Engineer: The target is a C-type lectin domain-containing protein from Capitella teleta.

Target sequence: MGGSCYLINHDKLTWEEARENCKDVDADLASITGTNDQSYITALVKSMTGSSSYWTGGNDLDQESGWKWSDGSPFAYFYWADGEPNDAGGEEWCIEVETGKDAKWNDHHCTEPRASICKKSGV

Starting minibinder: LTKIEKVKAFFAKLAKNFAEILGEDDYKAKNFVVNFDEEKGIYEASVEIDGWTYDFVLDDKGNLLLRISQ

Backbone model:
């Protein structure tokens, strides 16, 4: 059974720039597919300083398919903050975790710069 | 605080947060180790919690890598 790797990048980048940064190290923006993923990410972001919001791989950029993880993992686990997602209009939205909300999920404009979380499984 | 002391404090906080979140009511971290390579500006830490090993690498830019293994 292979282990997982997570990388916290503190550079504030748009969602697409952050994804490219993860791809440059053979990773993708982190999917959160269960309580293990969520727990590791929660512990990491609560320990970091300088940022309160972190991009994940969650997005609805293909507005016809609903929420997806950029790494293709099944979107079947949910950890939305209270009242989220709340901006389900025609705009493109991405999922961030917020340290002030116990790393619960928020939908936010994908063009806003944020720190980010990369994930690479099986290493 | 010196840079080394700040990094040790950071790794201690990180290990504590992992133990609390993963260990529920009991802290079971053991084999906590911190190493520093001043020439490369790389700080490493390792901790074992409930049979899983968590290896951390902090670079001089503040980016953090976590590797999880059993």
């Amino acid at each position: 059974m292979g282990g997982s790797c997570y990388l916290i990048n503190h550079d504030k980048l748009t969602w697409e720039e952050a994804r490219e940064n993860c791809k440059d190290v053979d990773a993708d923006l982190a999917s959160i597919t269960g309580t293990n993923d969520q727990s590791y990410i929660t512990a990491l972001v609560k320990s970091m300083t300088g940022s309160s919001s972190y991009w994940t791989g969650g997005n609805d950029l293909d507005q016809e398919s609903g929420w997806k993880w950029s790494d293709g993992s099944p979107f079947a686990y949910f950890y939305w903050a209270d009242g989220e997602p709340n901006d389900a209009g025609g705009e493109e939205w991405c999922i961030e975790v917020e340290t002030g909300k116990d790393a619960k999920w928020n939908d936010h404009h994908c063009t806003e710069p944020r720190a980010s979380i990369c994930k690479k499984s099986g290493v | 605080l010196t840079k080394i002391e700040k990094v040790k404090a950071f790794f201690a906080k990180l290990a504590k947060n992992f133990a609390e979140i993963l260990g529920e009511d009991d802290y079971k971290a053991k084999n906590f180790v911190v190493n520093f390579d001043e020439e490369k500006g790389i700080y490493e830490a390792s901790v074992e919690i409930d049979g899983w090993t968590y290896d951390f690498v902090l670079d001089d830019k503040g980016n953090l890598l976590l590797r999880i293994s059993q």

Analyst: Every structure and binding effect here comes from computation, not measurement.

Engineer: Is p.Thr2Ser, at a binder loop position with no steady target contact, likely to make the binder stickier?

Analyst: No, predicted binding is unchanged. Serine makes no lasting contact either, so the starting sequence remains the working design.

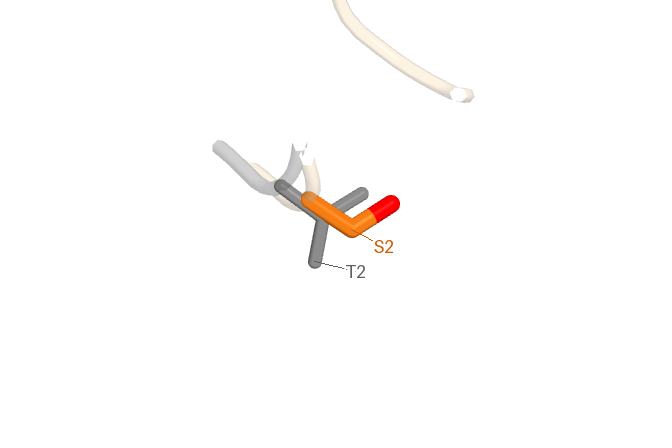
The p.Thr2Ser site, with the old side chain gray and the new orange; target residues, otherwise blue, are too distant to draw. The close-ups each come from a single predicted structure, whose polar contacts are dashed; some don't hold up in repeat predictions, and the text doesn't count them.

Engineer: Comment on whether p.Val33Thr, off the interface in the binder's first strand, favours or disfavours binding.

Analyst: It is predicted to do neither. Threonine also stays off the target, and valine is retained.

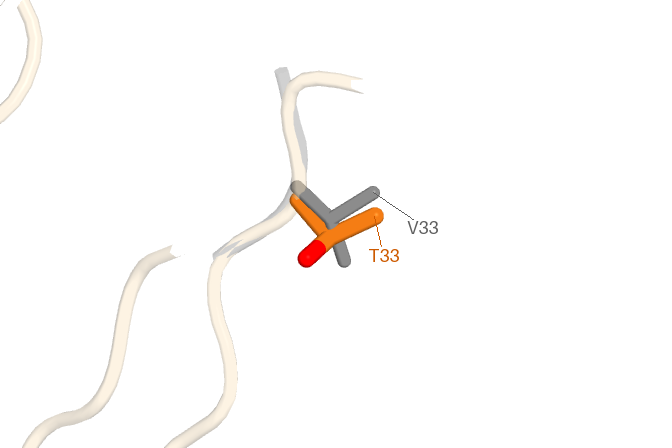
The p.Val33Thr site, with no target residue nearby.

Engineer: Leu22, in the binder's helix, rests against target Tyr40. Would you keep p.Leu22Ile or drop it?

Analyst: Keep it in the working design; predicted binding improves. Ile22 touches both Ser39 and Tyr40 of the target, so its branching may fit that helix better. Binder Tyr54 gains a hydrogen bond to target Tyr40, and binder Phe56 and Leu64 reach target Leu44 and Ile8 respectively, although binder Leu14 leaves Leu44.

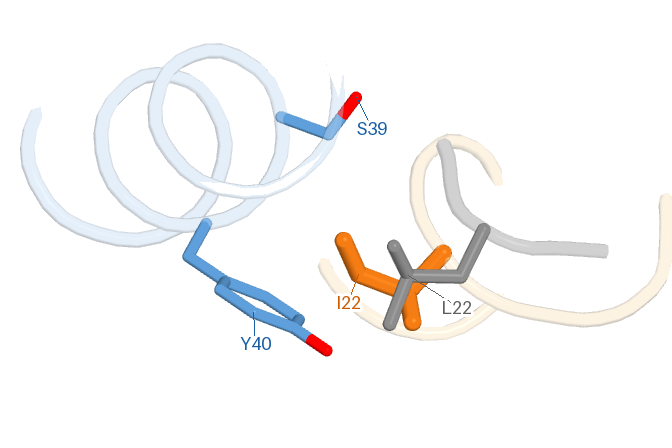
The p.Leu22Ile substitution beside target Ser39 and Tyr40.

Engineer: Binder Leu14 touches target Ser47, and Tyr54 bonds to target Tyr40. Binder Leu66 pairs backbones with target Tyr6 and lies against it and Leu44. Would binding be better or worse after p.Leu14Ile + p.Tyr54Arg + p.Leu66Met?

Analyst: Far worse, by prediction. Ile14 and Met66 preserve their contacts, but binder Arg54 and Ile22 both lose target Tyr40, among other losses. Removing an aromatic partner for that ring may matter, though no substitution is isolated.

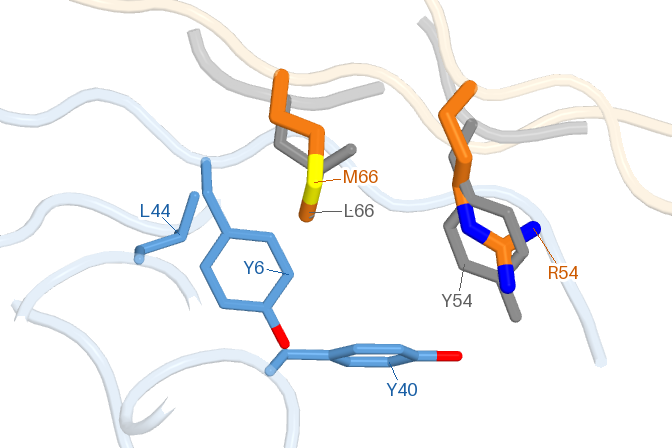
The p.Leu66Met and p.Tyr54Arg substitutions with target Tyr6, Tyr40 and Leu44.

Engineer: Describe how p.Lys6Arg + p.Tyr27Gly + p.Phe36Leu binds compared with the working design. These helix, loop and strand positions lack steady target contacts.

Analyst: It is predicted to bind more tightly, and all three carry forward. The new residues stay off the target, while binder Phe18 loses target Tyr40, binder Phe56 loosens from target Leu44, and binder Tyr54 loses its hydrogen bond. The contacts don't explain the gain.

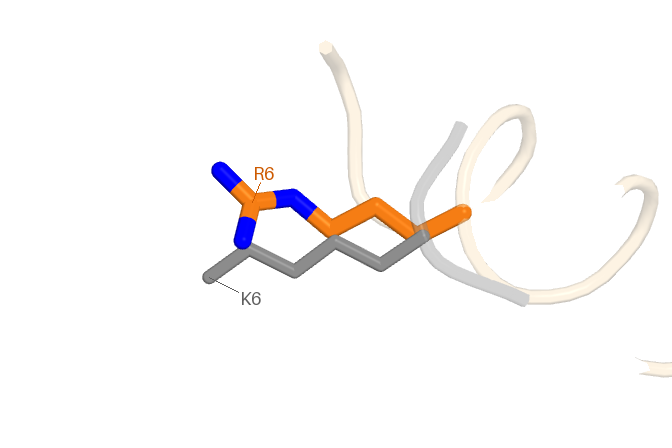
The p.Lys6Arg site, with no target residue in range.

Engineer: Is p.Asp25Glu + p.Val33Thr + p.Val47Phe, at noncontacting positions in a loop and the first two strands, likely to make the binder stickier?

Analyst: Yes, it is predicted to be stickier and becomes the working design. None engages the target directly, but binder Lys61 now leans on target His10. The effect may be indirect and can't be assigned, though p.Val33Thr alone was neutral earlier.

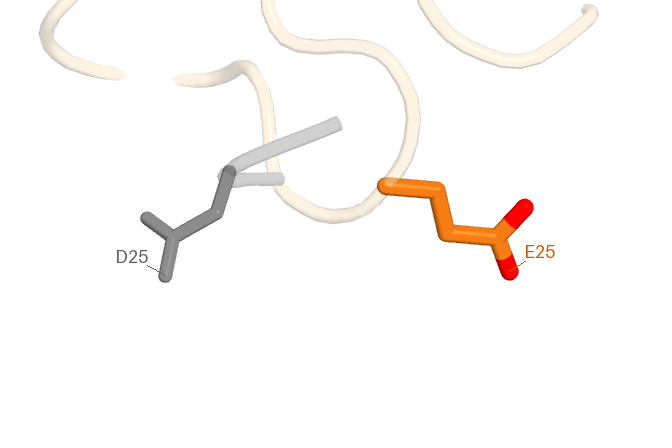
The p.Asp25Glu site, with the old binder overlaid on the new pose and no target residue nearby.

Engineer: Comment on p.Ser69Glu, where the binder's fourth strand makes no steady target contact.

Analyst: It neither favours nor disfavours predicted binding. Glutamate only grazes target Met1, probably too lightly to matter, so serine stays.

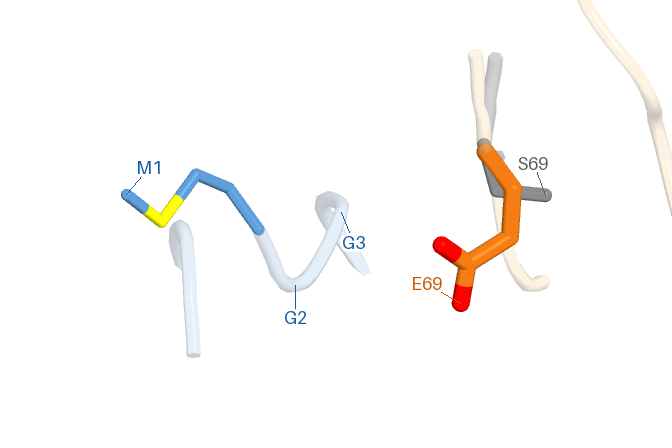
The p.Ser69Glu substitution near target Met1, Gly2 and Gly3.

Engineer: Phe18, in the binder's helix, sits against target Ala43 and Leu44. Would you keep p.Phe18Ile or drop it?

Analyst: Drop it; predicted binding suffers. Ile18 merely brushes target Ala43, suggesting it lacks the ring's reach. Contacts gained by binder Leu14, Asn17 and Tyr54 apparently don't compensate.

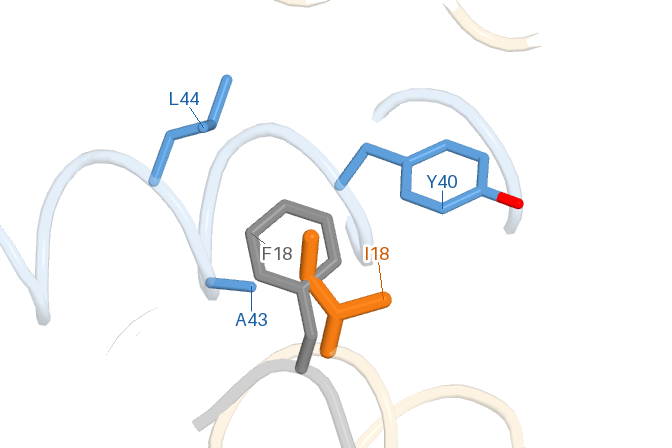
The p.Phe18Ile substitution with target Tyr40, Ala43 and Leu44.

Engineer: Would binding be better or worse after p.Leu66Lys, replacing the fourth-strand leucine that meets target Tyr6 and Leu44?

Analyst: Far worse, the prediction says. No reliable bound arrangement emerges. Burying a charge against those largely nonpolar side chains is probably costly.

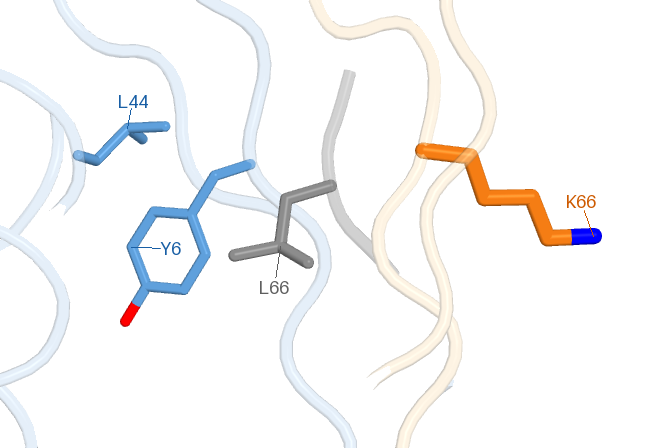
The p.Leu66Lys substitution with target Tyr6 and Leu44.

Engineer: The binder's helical Asn17 hydrogen-bonds to target Ser47, its loop Lys61 touches and bonds to target His10, and its Leu66 meets target Tyr6 and Leu44. Describe how p.Asn17His + p.Lys61Arg + p.Leu66Phe binds.

Analyst: Far more weakly than the working design, as modelled. His17 adds target Ala43 and Lys46, and Phe66 adds target Tyr40, but Arg61 disengages. Binder Tyr54 and Ile68 lose target Tyr40 and Tyr6 respectively. The larger ring at 66 may displace its neighbours, though the substitutions aren't separated.

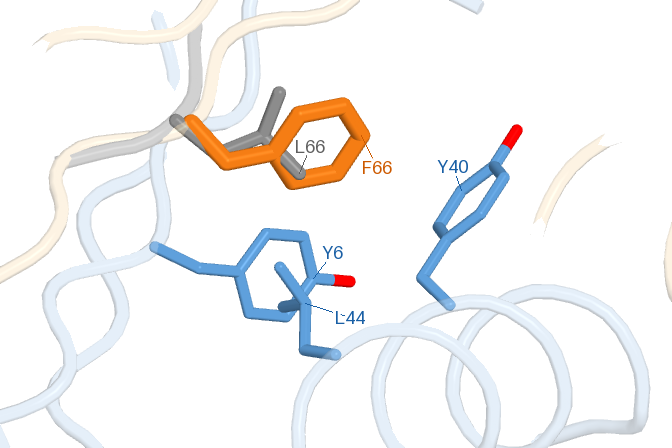
The p.Leu66Phe substitution with target Tyr6, Tyr40 and Leu44.

Engineer: Binder Phe18 and Ile22 cover target Ser39, Tyr40, Ala43 and Leu44, while binder Leu64 pairs backbones with target Ile8 and touches Met48. Is p.Phe18Trp + p.Ile22Ala + p.Leu64Gln likely to be stickier?

Analyst: No, it is expected to be far less sticky. Its placement is too uncertain to read contacts from. Crowding at 18, lost packing at 22 or polarity at 64 could each contribute.

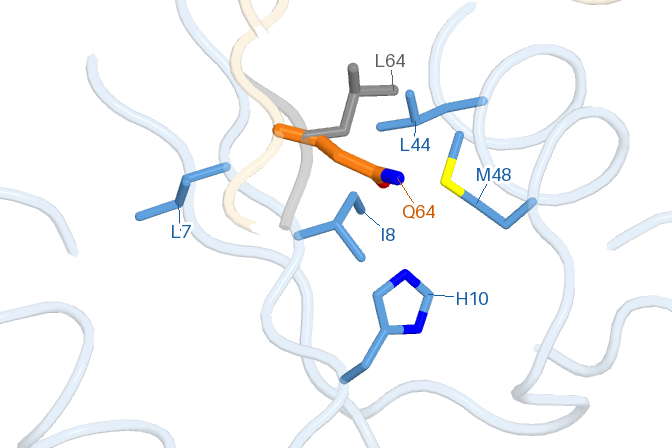
The p.Leu64Gln substitution with target Leu7, Ile8, His10, Leu44 and Met48.

Engineer: Tyr54, in the binder's third strand, lies against target Tyr40. Does p.Tyr54Phe favour or disfavour binding?

Analyst: Neither, by prediction. Phenylalanine keeps that contact, suggesting the hydroxyl is dispensable. The working design retains tyrosine.

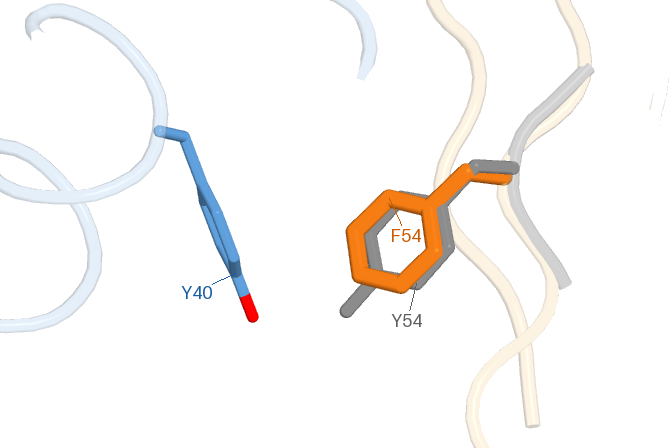
The p.Tyr54Phe substitution beside target Tyr40.

Engineer: Binder Leu14 touches target Ser47, and Gly62 skims target His10 and Met48. Binder Ile68 pairs backbones with target Ser4 and contacts Tyr6 and Tyr40. Would you keep p.Leu14Ser + p.Gly62Phe + p.Ile68Met?

Analyst: Drop it; predicted binding suffers greatly. Ser14 bonds to the target's Ser47 backbone and touches Met48, Phe62 only grazes target His10, and Met68 keeps its partners. Binder Phe10 and Lys13 lose their packing against the target helix, perhaps because serine can't support it as leucine does, though any of the three could contribute.

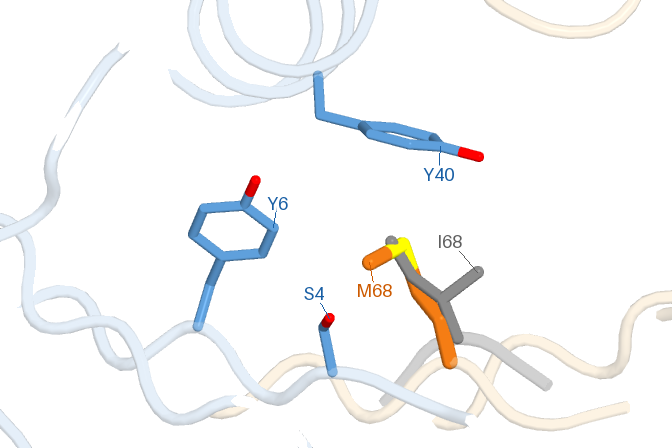
The p.Ile68Met substitution with target Ser4, Tyr6 and Tyr40.

Engineer: Phe56, in the binder's third strand, just brushes target Leu44. Would binding be better or worse after p.Phe56Ala?

Analyst: Neither; it is predicted to be similar. Alanine makes no steady contact, and gains accompany losses elsewhere. The ring seems to add little, but stays.

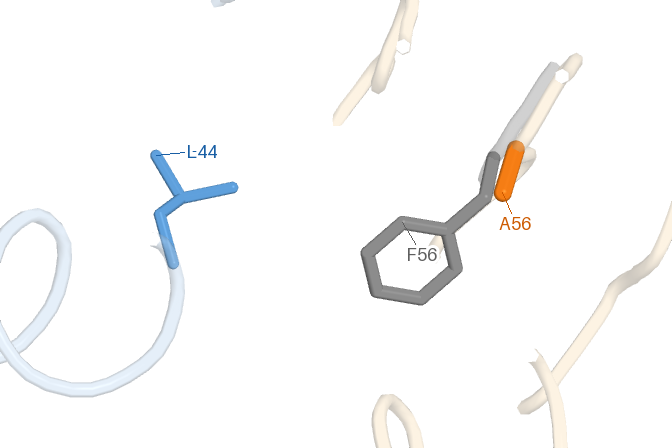
The p.Phe56Ala substitution near target Leu44.

Engineer: Describe how p.Glu24Asp + p.Ser46Arg + p.Lys61Glu binds. Of these loop and strand residues, only Lys61 contacts the target, at His10.

Analyst: Its modelled binding about matches the working design, which stands. Asp24 and Arg46 stay off the target. Glu61 loses the packing but keeps the backbone hydrogen bond, so the lysine side chain appears dispensable.

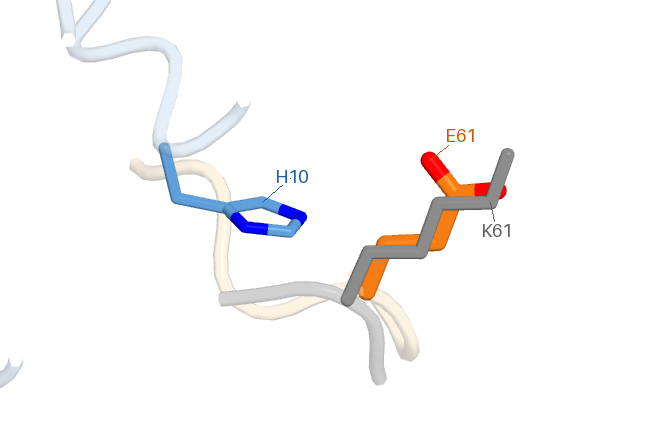
The p.Lys61Glu substitution beside target His10.

Engineer: Is p.Leu14Gln, replacing the helical leucine against target Ser47, likely to make the binder stickier?

Analyst: No, it is predicted to be less sticky. Gln14 hydrogen-bonds to target Ser47 and reaches Leu44, while binder Lys13 and Lys61 lose their contacts. The new bond may not repay the cost of taking an amide out of water.

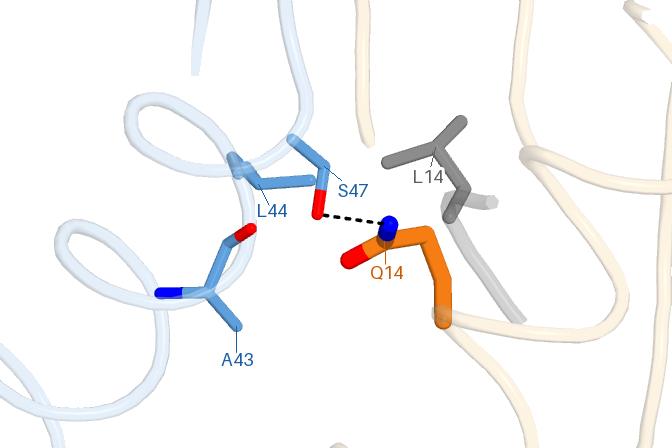
The p.Leu14Gln substitution with target Ala43, Leu44 and Ser47.

Engineer: Comment on p.Leu14Lys, at that same contact with target Ser47.

Analyst: It strongly disfavours predicted binding. Lys14 shifts to target Met48, and binder Phe10 and Lys13 lose their hold on the target helix. Together with glutamine, this suggests a site that prefers nonpolar side chains and tolerates lysine's charge especially poorly.

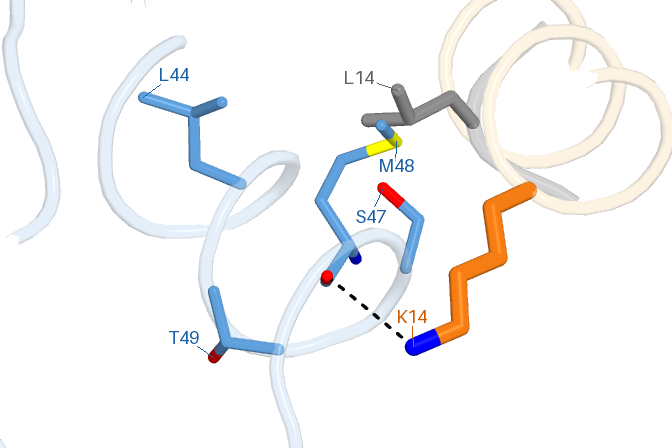
The p.Leu14Lys substitution with target Leu44, Ser47, Met48 and Thr49.

Engineer: The binder's helical Phe10 touches target Ser47 and Met48, Lys61 meets target His10, and Leu66 meets target Tyr6 and Leu44. Would you keep p.Phe10Tyr + p.Lys61Thr + p.Leu66Phe?

Analyst: Drop it; predicted binding falls sharply. Tyr10 retains only target Met48, and Thr61 disengages. Phe66 again reaches target Tyr40 while binder Ile68 loses target Tyr6. That repetition suggests crowding, but both Phe66 variants also lose the contact from position 61, so the cause remains open.

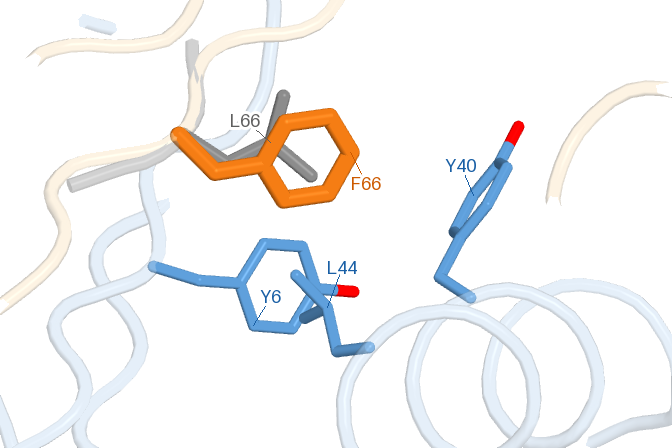
The p.Leu66Phe substitution among target Tyr6, Tyr40 and Leu44.

Engineer: Binder Phe18 meets target Ala43 and Leu44, Leu64 meets target Ile8 and Met48, and Leu66 meets target Tyr6 and Leu44. Would binding be better or worse after p.Phe18Lys + p.Leu64Tyr + p.Leu66Tyr?

Analyst: Far worse in the prediction, with no dependable binding geometry. A charge and two bulky, partly polar rings probably suit this hydrophobic patch poorly, though their shares are unknown.

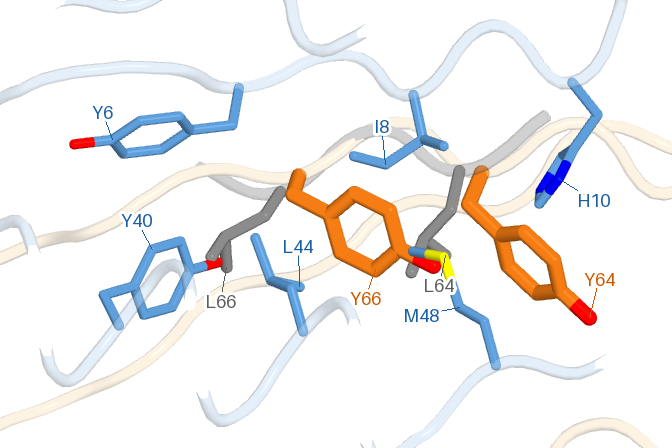
The p.Leu66Tyr and p.Leu64Tyr substitutions with target Tyr6, Ile8, His10, Tyr40, Leu44 and Met48.

Engineer: Which design is best overall?

Analyst: The one carrying p.Lys6Arg + p.Leu22Ile + p.Asp25Glu + p.Tyr27Gly + p.Val33Thr + p.Phe36Leu + p.Val47Phe, predicted to bind far better than the start.

Final sequence: LTKIERVKAFFAKLAKNFAEIIGEEDGKAKNFTVNLDEEKGIYEASFEIDGWTYDFVLDDKGNLLLRISQ

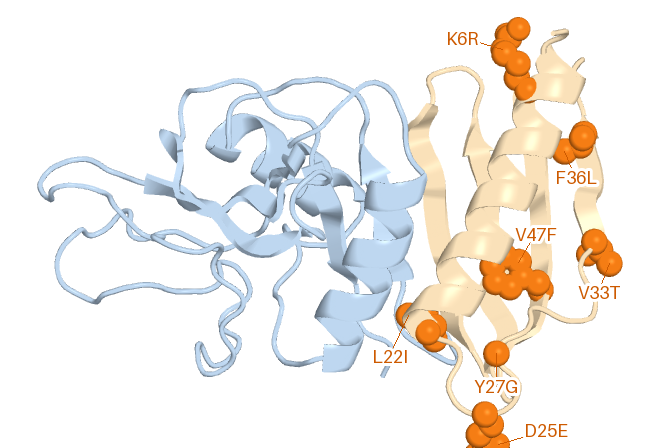
The final complex, with the target pale blue, the binder pale orange and side chains changed from the start as orange spheres.

Engineer: What does this target want from a binder?

Analyst: The predictions favour a paired strand beside a largely hydrophobic helix face. Binder Leu64, Leu66 and Ile68 make backbone hydrogen bonds to target Ile8, Tyr6 and Ser4, while their medium-sized aliphatic side chains cover target Met48, Leu44, Tyr6 and Tyr40. Binder Lys61 and Asn63 add hydrogen bonds to target His10.

Along the binder's helix, they favour leucine at 14 by target Ser47, phenylalanine at 18 over target Ala43 and Leu44, and isoleucine at 22 against target Ser39 and Tyr40, supported by binder Phe10, Lys13, Asn17 and Ile21. Either tyrosine or phenylalanine serves at binder position 54, and substitutions outside the interface can help too.

They argue against lysine at binder positions 14 or 66, glutamine at 14, shortening Phe18 to isoleucine and, less certainly, aromatic rings at 66. An added contact or hydrogen bond is not enough reason to give up the existing nonpolar fit.